# Side-chain changes in a minibinder against a Salegentibacter sulfurtransferase

The target was a rhodanese-related sulfurtransferase from Salegentibacter, represented by a sequence that may be one domain of the protein. The binder was a helical miniprotein of 79 residues.

Target sequence: MININRLLAGLLLVGSLYSCKEVQAESPGLPNSVEHVSVEEMKLHLQMEDVQLIDIRSREDYTDAHIVNAENIVFDEEFRTNLKTLDKFRPVLLYCTDGSKSKKALKILKRMGFQNVQELNEGFEEWVAKDGQVKKY

Starting binder: MSPEQEELEGLYEAAARGLHEIGVYIMAKFGDKERFEAAKRAYQALVKGRKEGIYLRETYEEALAFLRELAAFVAEKEQ

Structure prediction before any mutation:
């Protein structure tokens, strides 16, 4: 259960980024749930709009079906290079098939200086299982 | 980038991230659609201003004040 202390800790971490030296290891007060979202939370984030929704699966998987409005940036050896097209100051929402690769990708984006990154905890499989909107080709 | 511009970027980041996150939290935890929509409007106004090249300290500080009001609401609801 998320409580106000976790939310306030998240706000304090954001505030500390005003100091040039404050991008630290994750604070004990910033819960992992801020970076790892459920299908329902992802739907709410998408309703806020103006987000960068990234499908990190293969081009083939993306072409077969993907979350509506997702862009494909494959989690491969060119991943870091291809991430340079994104705006580091806008939210990035990541997903893969089952959440395993997106957790790794999340760490890469944070190290590259992206300020607001979240990943769909159980991936595209859970999105489909919970009737999330998809685009099919 | 000047130190002043870096500070403004930090204020934007804090306000935009905070409003986005707290709006989702309020809706997910309390089903408070009115506050969700207010957070969404504030977030979208910040993003729109940035896209149009409008970078005003007062605007960002007002958004942060609103974020603190939403955080206080959450704190009250959870006591």
């Amino acid at each position: 259960m998320i409580n106000i202390n976790r939310l306030l800790a998240g706000l304090l971490l954001v505030g500390s980024l005003y100091s040039c030296k404050e991008v630290q290891a994750e604070s004990p007060g910033l819960p992992n749930s801020v970076e790892h979202v459920s299908v329902e939370e992802m739907k709410l984030h998408l309703q806020m709009e103006d987000v960068q929704l990234i499908d990190i699966r293969s081009r083939e998987d993306y072409t077969d079906a993907h979350i509506v409005n997702a862009e494909n940036i494959v989690f491969d050896e060119e991943f870091r290079t291809n991430l340079k097209t994104l705006d580091k100051f806008r939210p990035v929402l990541l997903y893969c098939t089952d959440g395993s690769k997106s957790k790794k990708a999340l760490k890469i984006l944070k190290r590259m200086g992206f300020q607001n990154v979240q990943e769909l905890n159980e991936g595209f499989e859970e999105w489909v299982a919970k009737d999330g909107q998809v685009k099919k080709y | 980038m000047s130190p002043e511009q870096e500070e403004l970027e930090g204020l934007y980041e804090a306000a935009a991230r905070g409003l986005h996150e707290i709006g989702v939290y309020i809706m997910a935890k309390f089903g408070d659609k009115e506050r969700f929509e207010a957070a969404k409007r504030a977030y979208q106004a910040l993003v729109k201003g940035r896209k149009e090249g409008i970078y005003l300290r007062e605007t960002y500080e007002e958004a942060l004040a609103f974020l603190r009001e939403l955080a206080a609401f959450v704190a009250e609801k959870e006591q």

The site comprised a target helix bearing L44, H45, Q47 and M48, the adjoining acidic loop at E49 and D50, and loops around F89 and Q115. The binder faced it with its first and second helices. All structures were predictions, and all outcomes came from scoring their interfaces rather than from measurement. Each variant made a single change to the incumbent, the best design at that point, and was compared with it.

## V74I

Binder V74, in the third helix, had no consistent contact with the target. The isoleucine variant was comparable by the score, and the starting design remained the incumbent. I74 also formed no steady contact, so its extra methyl group probably had little to act on.

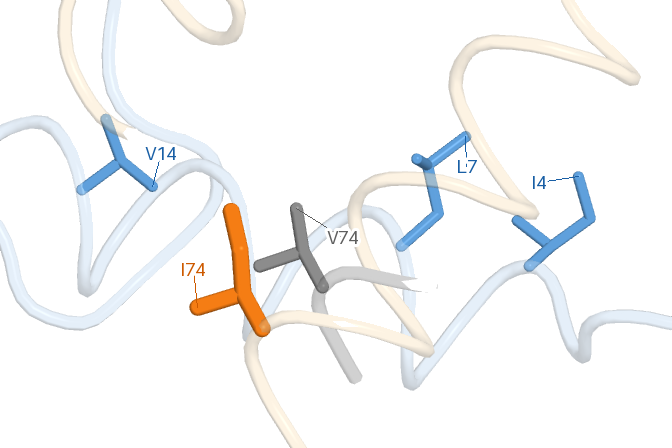
V74I with target I4, L7 and V14, showing the old side chain in gray, the new one in orange and target residues in blue. The close-ups each come from a single predicted structure, whose polar contacts are dashed; a bond that most other predictions lack is treated as absent in the text.

## E21N

In the first helix, binder E21 only grazed target V34, N116 and Q118. The change to asparagine was superior by the score and gave a new incumbent. N21 packed against target L30 and hydrogen-bonded to N116, although binder R17 lost its bond to the target Q115 backbone. A shorter, neutral amide, able to donate as well as accept hydrogen bonds, plausibly suited N116 better than a carboxylate.

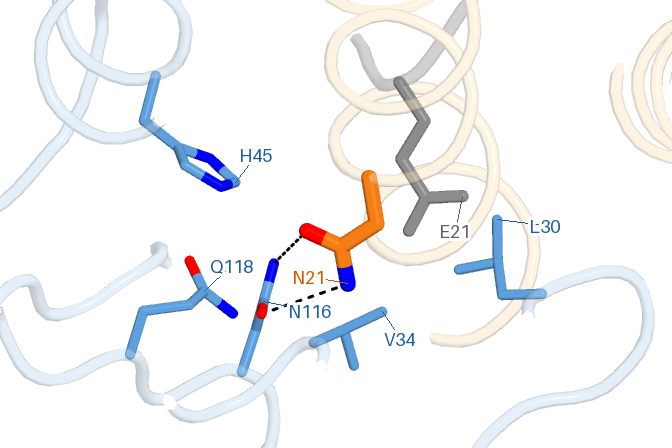
E21N with target L30, V34, H45, N116 and Q118.

## H20L

Binder H20 hydrogen-bonded to target H45 and lay against H45, M48 and P91. Replacing it with leucine proved far inferior by the score. L20 kept those packing partners but could not form the hydrogen bond, and in the shifted pose binder R17 and N21 lost their contacts with target N116, and N21 also with L30. Hydrophobic packing alone apparently could not replace the polar ring.

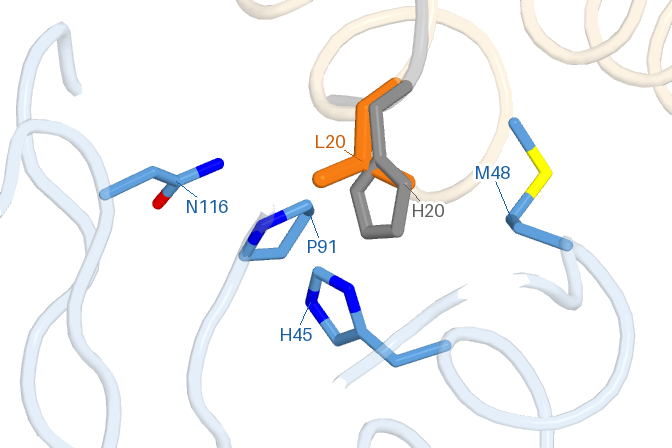
H20L with target H45, M48, P91 and N116, the old binder superposed on the new pose.

## Y43K

Binder Y43, in the second helix, rested on target M48 and P91 and hydrogen-bonded to the D50 backbone. By the score, lysine was far superior, and it was carried forward alongside N21. K43 gave up the ring's contacts and bonded to the target E49 backbone, while binder K40 gained packing against E49. A flexible, positively charged side chain probably complemented this acidic loop better than a bulky ring.

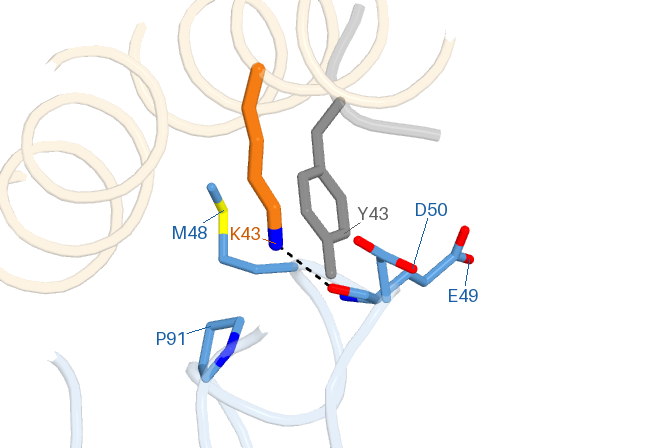
Y43K with target M48, E49, D50 and P91.

## L67Y

Binder L67, in the third helix, made no sustained target contact. A tyrosine there left the score essentially unchanged and was not adopted. Y67 reached target L30, while binder R50 ceased to pack against target F89. The gain and loss may have cancelled, or both may have mattered little.

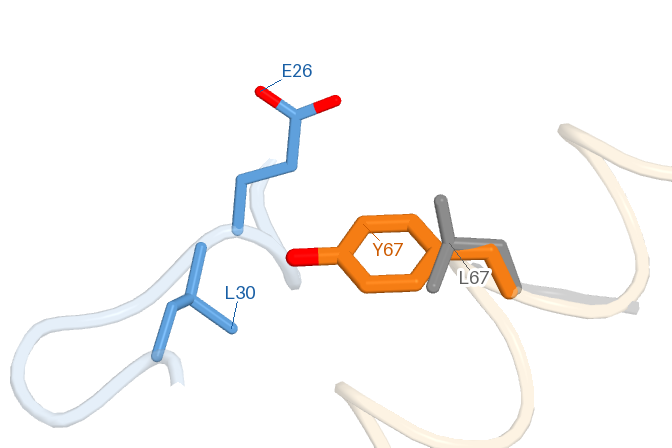
L67Y with target E26 and L30, the old binder superposed on the new pose.

## E13F

Binder E13, in the first helix, packed against target F89. The phenylalanine variant was level with the incumbent by the score, so glutamate stayed. F13 still met F89, but binder R50 lost both its salt bridge to target D87 and its packing on F89. Pairing aromatic rings here seemed to offer no net advantage.

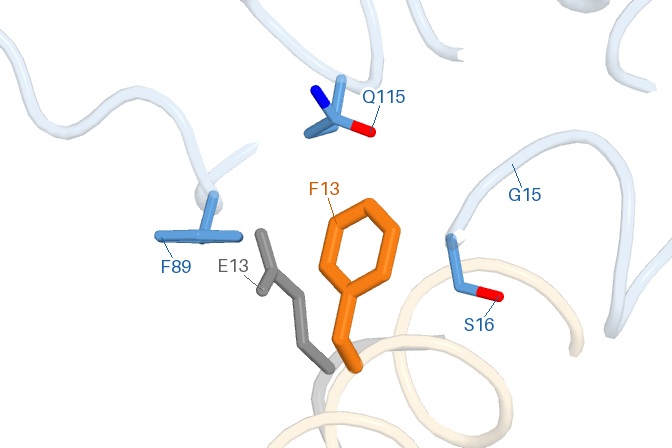
E13F with target G15, S16, F89 and Q115, the old binder superposed on the new pose.

## V24Q

Binder V24, in the first helix, sat against L44 and H45 of the target helix. Glutamine in its place was far inferior by the score. The variant could not be placed reliably on the target, so no new contacts could be assigned. A longer, polar side chain may have been hard to accommodate where a compact hydrophobic one had fitted.

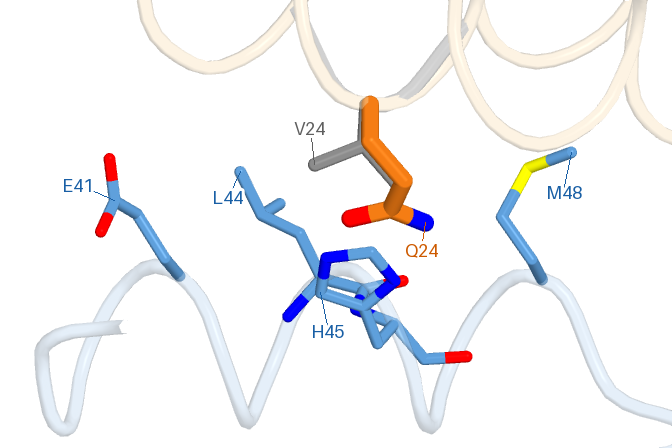
V24Q with target E41, L44, H45 and M48, the variant superposed on the earlier design's pose.

## V24I

Binder V24, with its contacts to target L44 and H45, was next changed to isoleucine, which retains β-branching and adds a carbon. This variant was inferior by the score. I24 kept the valine's partners and also reached target M48, but the pose moved. The added bulk probably displaced the binder from a better fit.

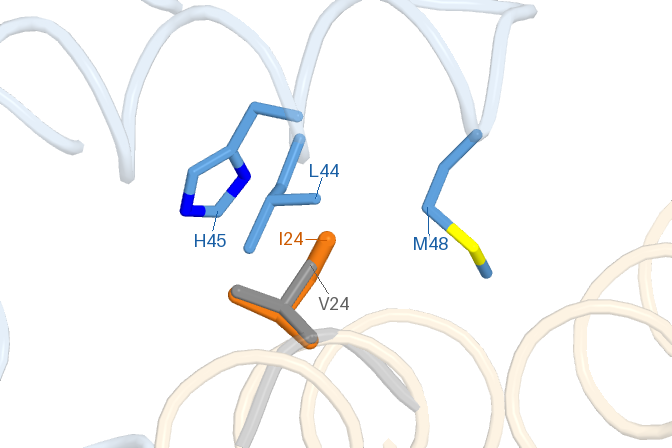
V24I with target L44, H45 and M48, the old binder superposed on the new pose.

## L19R

Binder L19, in the first helix, made only glancing contact with target M48. The arginine variant was far inferior by the score and was set aside. It yielded no dependable pose, and the leucine's marginal contact did not explain so large an effect. One possibility is that L19 supported packing between the binder's own helices, which a charge would disturb.

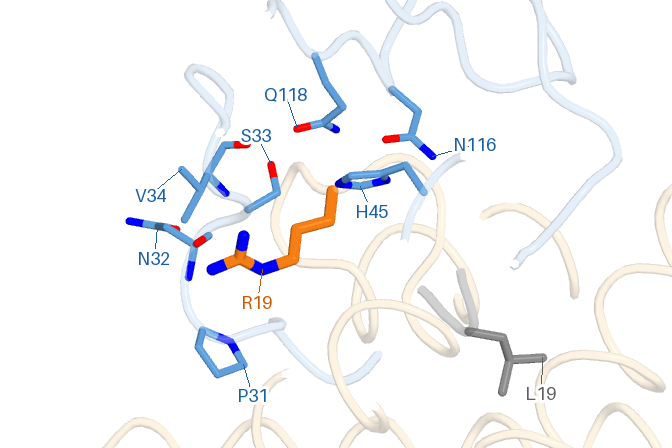
L19R with target P31, N32, S33, V34, H45, N116 and Q118, the variant superposed on the earlier design's pose.

## V24L

Leucine, which branches farther from the backbone, replaced binder V24 where it met target L44 and H45. The result was far inferior by the score, and valine was retained. L24 added target M48 to those contacts, but binder R17 lost its packing on target N116, and binder K40 lost its packing and salt bridge with target E49. The larger side chain appeared to push the binder out of register elsewhere.

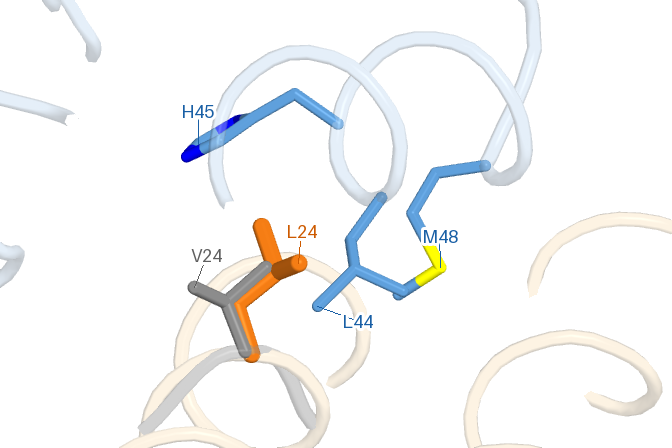
V24L with target L44, H45 and M48, the old binder superposed on the new pose.

## R50G

Binder R50, in the second helix, formed a salt bridge with target D87 and lay against F89. Glycine was neither superior nor inferior by the score, and the incumbent stood. G50 had no steady target contact, while binder K43 gained packing on target M48. Either the arginine contributed little or the adjusted pose compensated for its removal.

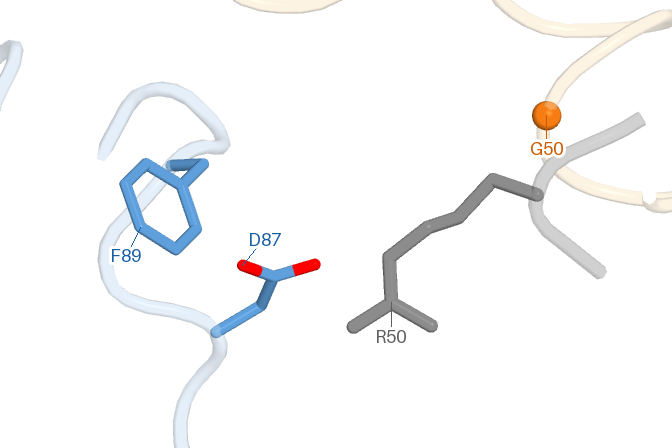
R50G with target D87 and F89.

## L19I

Binder L19, which just brushed target M48, was changed to isoleucine. The two designs were comparable by the score, and leucine remained. I19 touched M48 just as lightly, and binder R50 lost its packing on target F89. Taken with the arginine variant, this suggested that hydrophobic character mattered more here than exact shape.

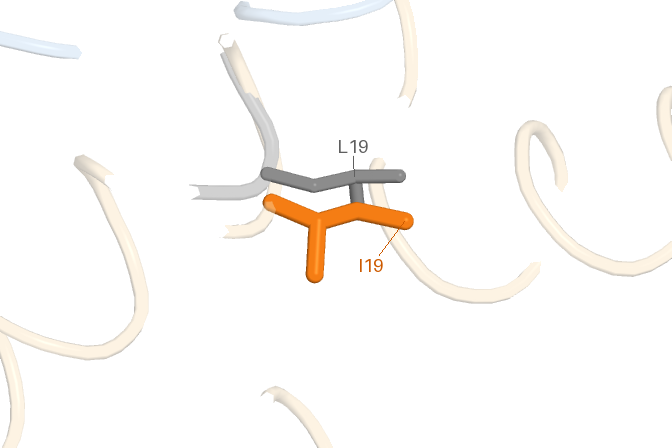
L19I, with no target residue near enough to be drawn.

## R17N

In the incumbent, binder R17 of the first helix packed against target N116. Asparagine was superior by the score and joined N21 and K43 in the new incumbent. N17 preserved the packing and added hydrogen bonds to target N116 and the F89 backbone. The short amide probably placed its polar groups at a distance that suited these partners better than the long arginine did.

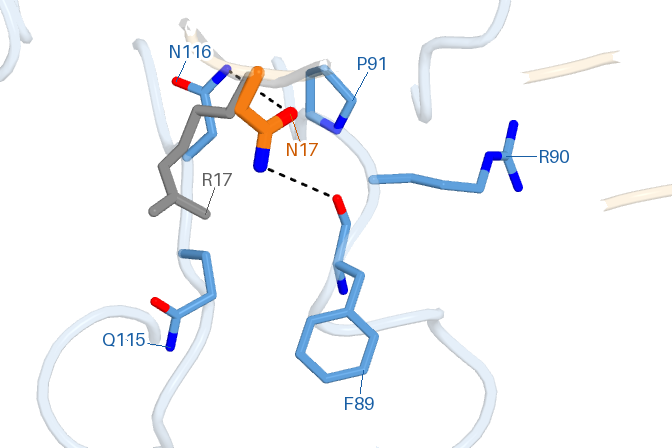
R17N with target F89, R90, P91, Q115 and N116, the old binder superposed on the new pose.

## K43H

Binder K43 hydrogen-bonded to the target E49 backbone. With histidine there, the design was far inferior by the score, so lysine was kept. H43 lost that bond and packed on target M48. Binder Q44 gained a hydrogen bond to E49, but binder K40 lost packing on target Q47 and E49, as did binder E13 on target Q115. Like tyrosine, histidine offered a largely neutral ring, supporting the inference that this position favored reach and positive charge.

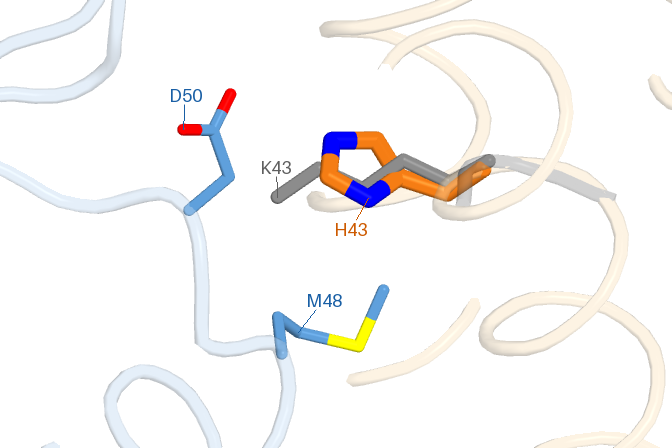
K43H with target M48 and D50, the old binder superposed on the new pose.

## A14E

Binder A14, in the first helix, had no persistent target contact. Glutamate made no appreciable difference by the score and was not carried forward. E14 skimmed target N3, R6 and L7, and binder E13 gained a salt bridge to R6. These contacts near the target's N-terminus seemed to add little.

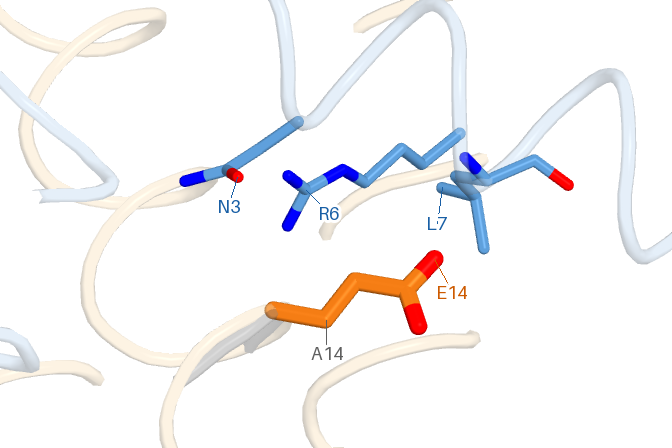
A14E with target N3, R6 and L7, the old binder superposed on the new pose.

## V24I in the N17 background

Binder V24, still resting on target L44 and H45, was changed to isoleucine in the incumbent that now carried N17. It was again inferior by the score. I24 once more added contact with target M48 and shifted the pose, suggesting that the preference for valine held with either residue at position 17.

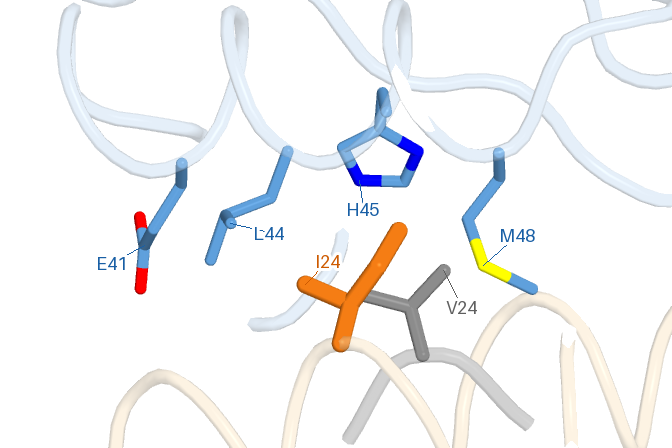
V24I with target E41, L44, H45 and M48.

## L67Y in the N17 background

Binder L67, still without a steady target contact, was changed to tyrosine in the same background. The variant was on a par with the incumbent by the score and did not replace it. This time Y67 packed on target E26 and hydrogen-bonded to its backbone. Its different partners in the two backgrounds suggested incidental contacts outside the main site.

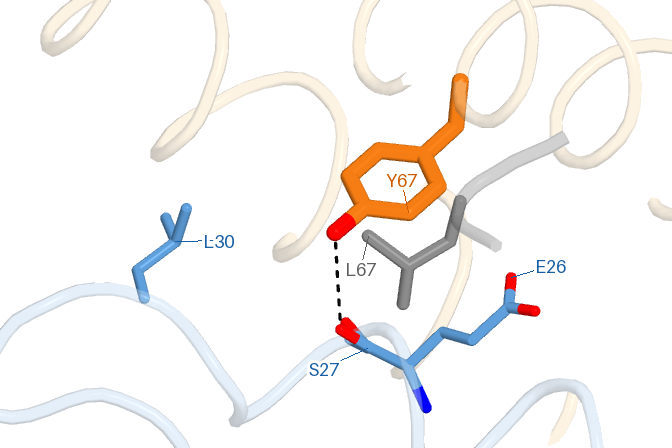
L67Y with target E26, S27 and L30.

## R17N, E21N and Y43K together

The best design overall carried R17N, E21N and Y43K. It was far superior to the starting binder by the score, and its interface was predicted with confidence.

Final binder: MSPEQEELEGLYEAAANGLHNIGVYIMAKFGDKERFEAAKRAKQALVKGRKEGIYLRETYEEALAFLRELAAFVAEKEQ

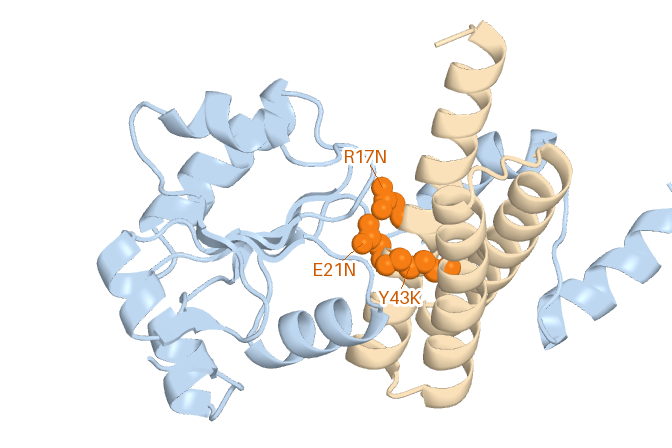
The whole final complex, with the target in pale blue, the binder in pale orange and the side chains that differ from the start as orange spheres.

On the binder's first helix, the predictions favored short, neutral amides at positions 17 and 21, both hydrogen-bonding to target N116, with N17 also reaching the F89 backbone. They favored histidine over leucine at position 20, where it bonded to target H45 and packed on M48 and P91, and a compact valine at position 24 against target L44 and H45. On the second helix, they favored a flexible, positively charged lysine at position 43 beside the target's acidic loop.

Binder M27, F36, K40, Q44 and V47 completed the modelled interface along the target helix and acidic loop, including a salt bridge from K40 to target E49, but their individual importance was untested. Binder positions 13, 14, 50, 67 and 74 tolerated the changes tried without benefiting from them.

For predicted binding, the choices to avoid were larger side chains at binder position 24, loss of the hydrogen bond at 20, rings at 43, and arginine in place of a hydrophobic residue at 19. Added contacts alone were a poor guide, because single changes routinely moved the whole pose. The predictions favored side chains whose length and polarity matched their partners while leaving both helices well seated.